The target is a MoaD/ThiS family protein from a Deltaproteobacteria bacterium.

Target sequence: MLVRVEFVGLPELRKAAGSREISLELRNTTLGGLIGELERLHGPIARRSLLAPDGAQVDQSIQVLRNGSEWLSREDLGAPLRSGDRITFMLMVAGG

Starting nanobody, numbered sequentially along the chain: QVQLQESGGGSVQAGGSLKLSCAASGRTSGILNWGWFRQAPGQDREFVATINFLGDTLYADSVKGRFTISRDNAKNTGYLQMNSLKPEDTAVYYCAAGTPSRRSFRDGYGYWGQGTQVTVSS

A model of the two together, with the target as the first chain:
């Protein structure tokens, strides 16, 4: 399954990925699977930037937008993705 | 408590421009992130634009290149400059602002305005 990923306000992760927007092939086709693939390809900065400290959900400082219009739940790493989805991770606020 | 009040809505012909303002009042210290959403009759509310605490911006595909989000931290005010307006932009526009708390999760913002009508005639 092919998806596109965009990073906003995440300078270390953007630098590690080499681009503001990248394409990924996924075997695990969930939001959690996407984040896991980012970690596999670009190292632990992906997990540190995108996940809550316990790893059970997206960090509360991060908003996840699908296809330029739909906000996905941060608490549902099992959320299914569709082929051709564009997923945007945006840092909304400084951590607390 | 924070209250958000939108202004600047109205009617304009296609191709025209409007600038929306969103004034925050109450305990407004630390409001740095702002968002704009819109809802046309019979449709779900949709994301328009957001600006984060660092000043990074994100736009819905339907408005990129035509709309600009900004803010004035000293005035606790967010803005949406809307250029090259189309009839499809007709909607009630809502501002949103503030850091989500652990229990605040309405589209990622703690506070919401009541909305302002924008009508674009062909």

Every structure and every effect on binding here is a computer prediction, not a measurement.

We begin with tryptophan in place of Phe53, in the binder's CDR2. The phenylalanine lies against target residues Leu91 through Ala94 and shares a backbone hydrogen bond with Met92. The mutation is predicted to be unfavorable for binding. No reliable pose emerges, so we can only suspect that the larger ring fits poorly.

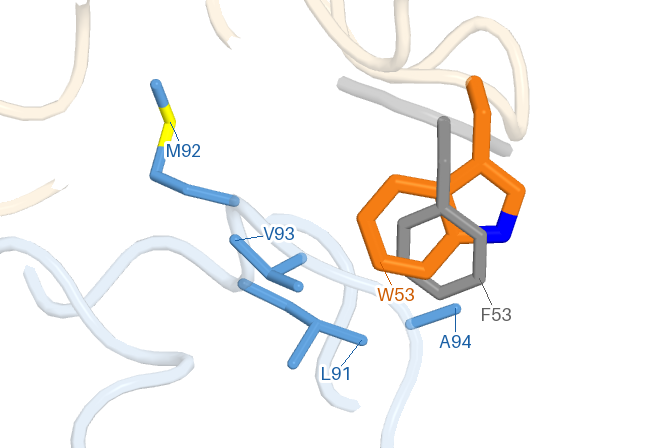
Tryptophan in place of Phe53 beside target Leu91 through Ala94, with the old side chain gray, the new one orange and the target blue. Throughout, dashed lines are the polar contacts of just the one model drawn; the text follows the consensus of the predictions, so the two can differ.

Next comes alanine in place of Leu32, a CDR1 residue with no steady hold on the target. The change helps predicted binding, and this candidate becomes the parent sequence, the one we build on. Alanine makes no steady contact either, but its neighbor Asn33 now touches target Met92 and hydrogen-bonds to its backbone, while binder Asp56 bonds to the backbone of target Gly9. Some contacts go, including Phe53's backbone bond. Perhaps the smaller side chain lets the loops settle differently.

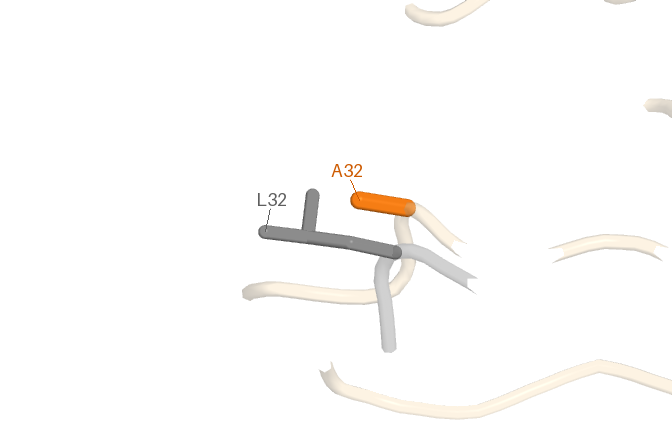
Alanine in place of Leu32, with no target residue near enough to draw.

Now consider histidine in place of Asp56, the CDR2 residue that makes that bond to Gly9 and rests on target Val8. Relative to the parent sequence, the modelled interaction is weaker. The pose is uncertain, but a neutral ring may be a poor substitute for a compact carboxylate beside the target backbone.

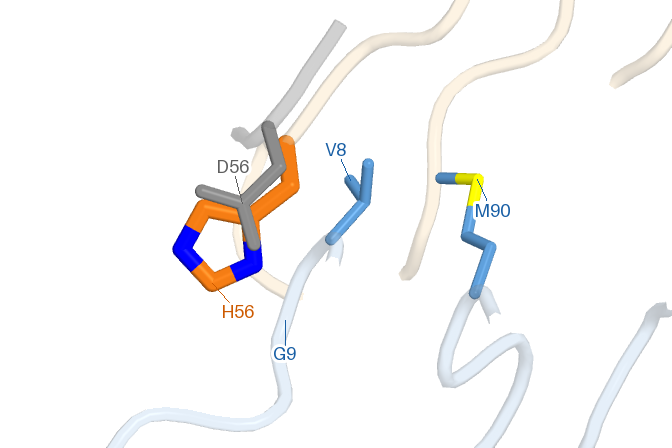
Histidine in place of Asp56, near target Val8, Gly9 and Met90.

In the same loop, we try leucine in place of Asn52, which sits on target Met90 and hydrogen-bonds to the backbone of Leu91. Modelling suggests that the binder loses affinity. Leucine reaches target Val8 and Met90, but the hydrogen bond is gone, the pose shifts, and Asn33 loses its bond too. The two side chains are similar in size, so the missing amide is the likely problem.

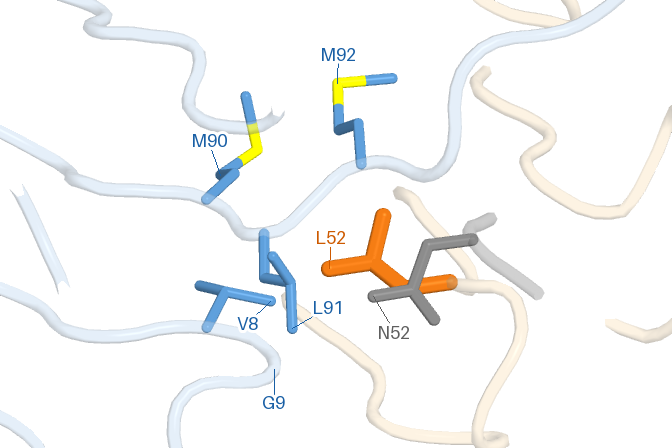
Leucine in place of Asn52, near target Val8, Gly9 and Met90 through Met92.

The next candidate has glutamate in place of Asn33 and isoleucine in place of Leu54. Asn33 holds target Met92 by packing and a backbone bond, while Leu54, in CDR2, touches target Gly9. The pair is predicted to be strongly unfavorable for binding, and yields no dependable pose. A charge beside the methionine could be costly, but we cannot separate the two mutations.

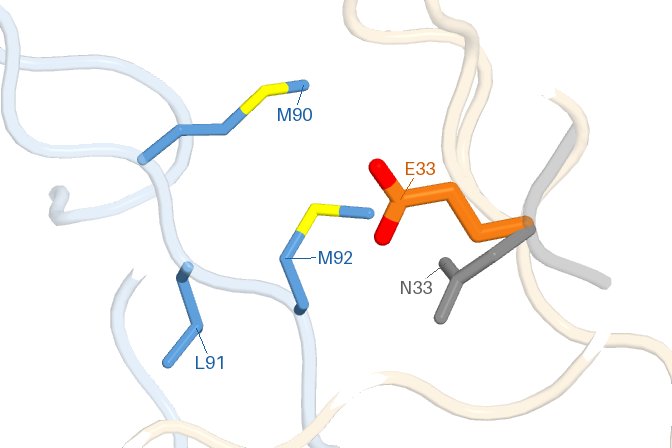
Glutamate in place of Asn33, overlaid on the earlier pose near target Met90, Leu91 and Met92.

What about asparagine in place of Thr50, a CDR2 residue resting on target Met90? This change hurts predicted binding badly, and the model cannot place the binder with confidence. Threonine offers a methyl group to the methionine, and a more polar amide probably suits that greasy surface less well.

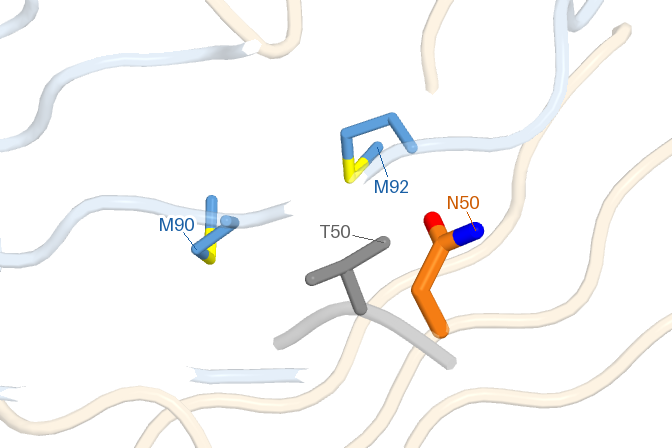
Asparagine in place of Thr50, beside target Met90 and Met92.

Over in CDR3, we put glutamate in place of Ser104, which has no steady target contact. Relative to the parent sequence, the computed interaction is about as strong. Glutamate finds no partner either, which may explain the tolerance, although hydrogen bonds from binder Asp56 to target Gly9 and binder Thr57 to target Arg20 disappear. We keep the serine.

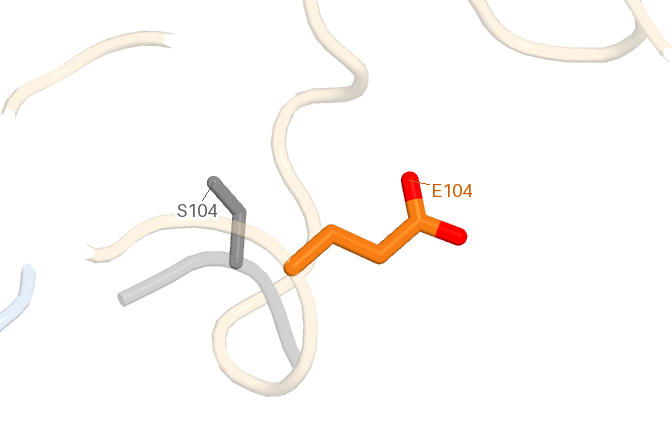
Glutamate in place of Ser104, with no target residue in drawing range.

Now take phenylalanine in place of Asn52, together with arginine in place of Phe105. Asn52 has its contacts with target Met90 and Leu91, while Phe105, in CDR3, only grazes target Gln60 and Arg74. Modelling suggests a large loss of affinity, with no credible pose. A phenyl ring cannot supply the amide's hydrogen bond, though the arginine may contribute to the loss.

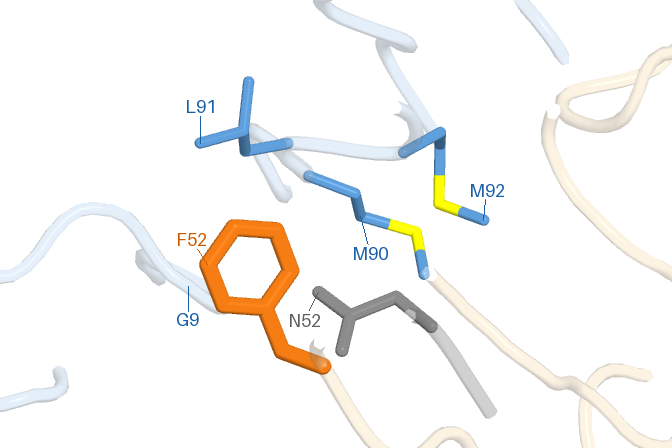
Phenylalanine in place of Asn52, near target Gly9 and Met90 through Met92.

Another pair puts isoleucine in place of Leu54 and tyrosine in place of Asp56. Both original residues contact target Gly9, and the aspartate also touches Val8. The combination is predicted to be very unfavorable for binding, and the pose is unresolved. Both candidates carrying Ile54 have fared badly, but it never appears alone, and here the bulky tyrosine is equally suspect.

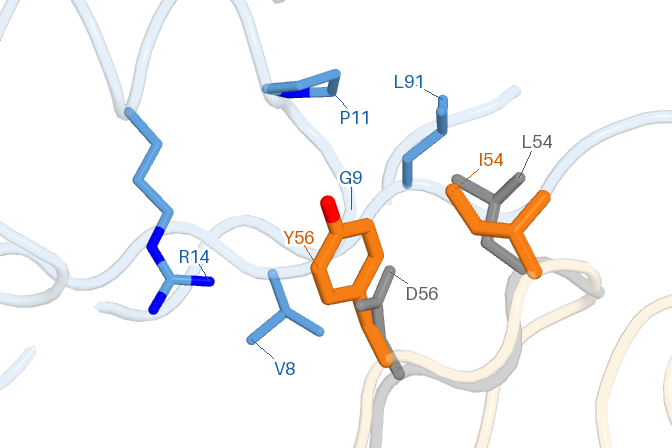
Tyrosine in place of Asp56 and isoleucine in place of Leu54, near target Val8, Gly9, Pro11, Arg14 and Leu91.

Next we have valine in place of Phe53 and arginine in place of Pro100. The ring covers target Leu91 through Ala94, while the CDR3 proline touches Val93 and shares a backbone bond with Ala94. The double change hurts predicted binding. Valine reaches only Val93, and arginine hardly brushes it. Binder Asn33 and Asp56 lose their hydrogen bonds, and binder Arg102 loses its salt bridge to target Asp59. The likely cause is contact given up with nothing to replace it.

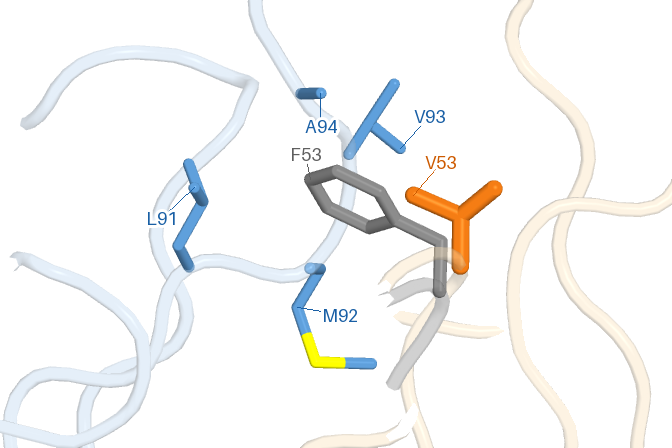
Valine in place of Phe53, beside target Leu91 through Ala94.

We return to tryptophan in place of Phe53, now with Ala32 present and the phenylalanine still covering that same target stretch. Relative to the parent sequence, the predicted interaction is weaker. This time there is a pose to inspect. Tryptophan keeps Leu91, Val93 and Ala94 but misses Met92, while Pro100 loses its backbone bond and Arg102 its hold on target Asp59 and Gln60. The extra bulk may be disturbing CDR3.

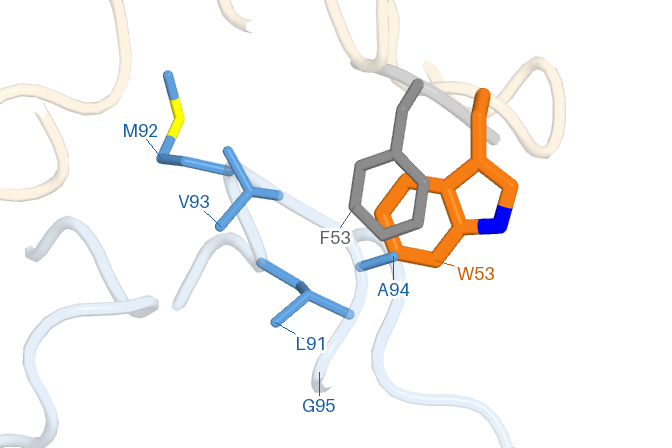
Tryptophan in place of Phe53, beside target Leu91 through Gly95.

The next candidate carries asparagine in place of Phe53 and proline in place of Arg103. Here the ring still spans target Leu91 through Ala94, and the CDR3 arginine has no stable contact. Modelling suggests that the binder gains affinity, and this becomes the parent sequence. The pose shifts, Asn53 hydrogen-bonds to the backbone of target Ala94, and Asn53, Pro103 and Ala32 all meet target Val93. Binder Asp56 and Thr57 give up their hydrogen bonds, and Asn33 its packing on Met92. A new polar anchor and snug enclosure of the valine plausibly outweigh those losses, though neither mutation can claim the credit alone.

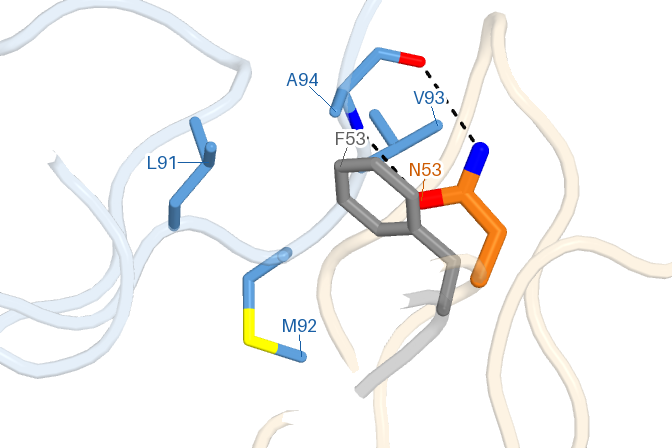
Asparagine in place of Phe53, beside target Leu91 through Ala94.

In this pose binder Phe105 leans on target Met92, and we try isoleucine in place of Phe105. The mutation is predicted to be favorable for binding, so we carry it forward. Isoleucine keeps the methionine contact, Asn33 regains its own, and Pro103 reaches target Ser61. A smaller hydrophobic side chain may let the neighbors draw closer.

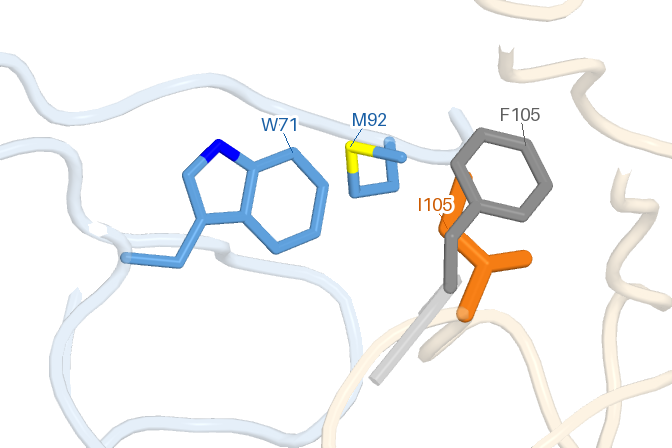
Isoleucine in place of Phe105, near target Trp71 and Met92.

Now we combine glutamate in place of Leu54 with asparagine in place of Tyr109. The leucine currently touches target Ala94, and the CDR3 tyrosine hydrogen-bonds to target Glu75. The change helps predicted binding, and both mutations join the parent sequence. Glu54 still touches Ala94, while Asn109 has no steady partner. These contacts do not explain the gain.

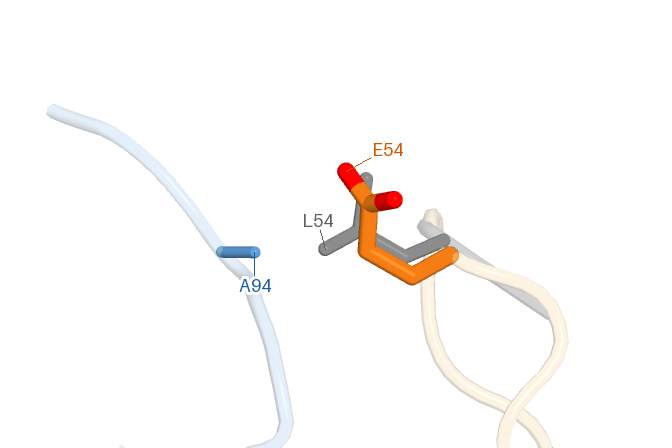
Glutamate in place of Leu54, next to target Ala94.

Then comes valine in place of Asn52, which now touches target Met90 and Met92 while bonding to the Leu91 backbone. Relative to the parent sequence, the modelled interaction is much weaker. Valine keeps both methionine contacts but cannot make the hydrogen bond. The pose shifts, and binder Thr50, Glu54 and Asp61 lose contacts. Even a new salt bridge from binder Asp56 to target Arg14 does not compensate. As with leucine, hydrophobic packing seems unable to replace the amide.

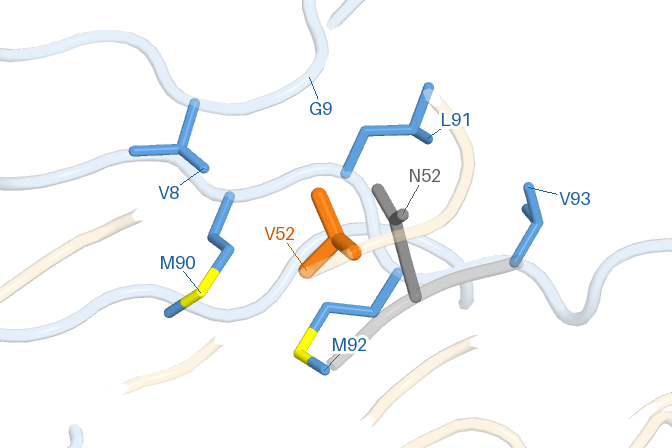
Valine in place of Asn52, near target Val8, Gly9 and Met90 through Val93.

Consider lysine in place of Ile105, which by now lies against both target Trp71 and Met92. Modelling suggests that the binder loses a great deal of affinity. It adopts a different pose, with Lys105 against target Glu75 and backbone hydrogen bonds involving Ser73 and Glu75. The hydrophobic patch probably cannot accommodate a charge, which would also fit the earlier candidate carrying Arg105.

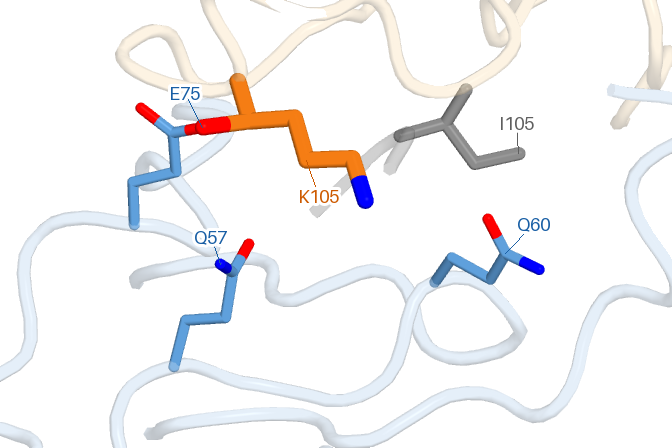
Lysine in place of Ile105, with the old binder overlaid on the new pose near target Gln57, Gln60 and Glu75.

We turn to phenylalanine in place of Ala32, with serine in place of Asp56. The alanine sits on target Val93, while the aspartate now only skims target Val8, Gly9 and Met90. The pair is predicted to be highly unfavorable for binding, and no trustworthy pose appears. Crowding at Val93 would fit the earlier preference for alanine over leucine, but the serine may share the blame.

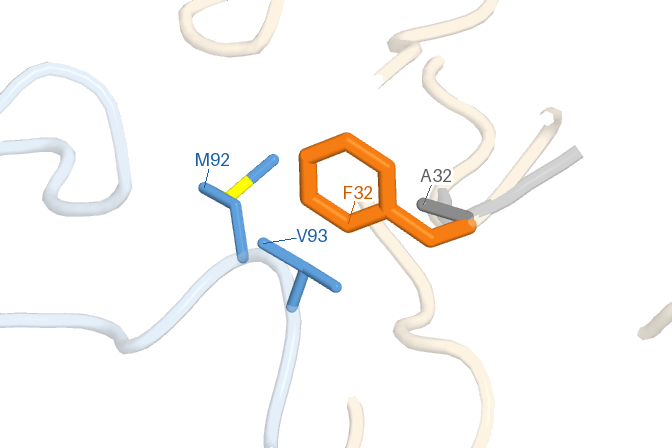
Phenylalanine in place of Ala32, overlaid on the earlier pose near target Met92 and Val93.

The best design overall therefore carries Ala32, Asn53, Glu54, Pro103, Ile105 and Asn109. It is predicted to bind far better than the starting nanobody, with a confidently modelled interface.

Final sequence: QVQLQESGGGSVQAGGSLKLSCAASGRTSGIANWGWFRQAPGQDREFVATINNEGDTLYADSVKGRFTISRDNAKNTGYLQMNSLKPEDTAVYYCAAGTPSRPSIRDGNGYWGQGTQVTVSS

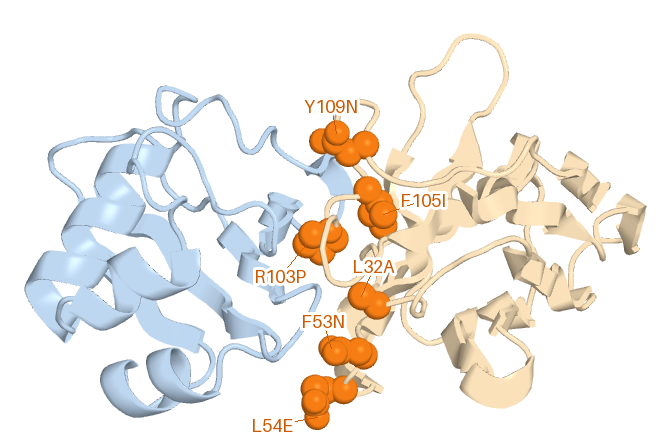
The final complex, with the target pale blue, the binder pale orange and the side chains that differ from the start as orange spheres.

So what does this target want? The predictions favor hydrophobic cover for its strand residues Leu65, Trp71, Thr88 and Met90, and for Met92 in the adjoining loop. The binder supplies this through Thr50, Leu58, Ile105 and the framework residues Phe37 and Phe47. At the edge, binder Asp61 forms a salt bridge with target Arg86, and Ser104 and Arg106 add hydrogen bonds to target Gln63 and the Trp71 backbone, although only position 104 was varied.

The predictions also favor short amides along the target's exposed backbone, with binder Asn52 bonding to Leu91, Asn33 to Met92 and Asn53 to Ala94. The evidence is firmest for Asn52. Around target Val93, they favor compact side chains such as binder Ala32 and Pro103. On the binder, they argue against hydrophobic replacements at 52, asparagine at 50, tryptophan at 53, histidine at 56, large side chains at 32 and a positive charge at 105.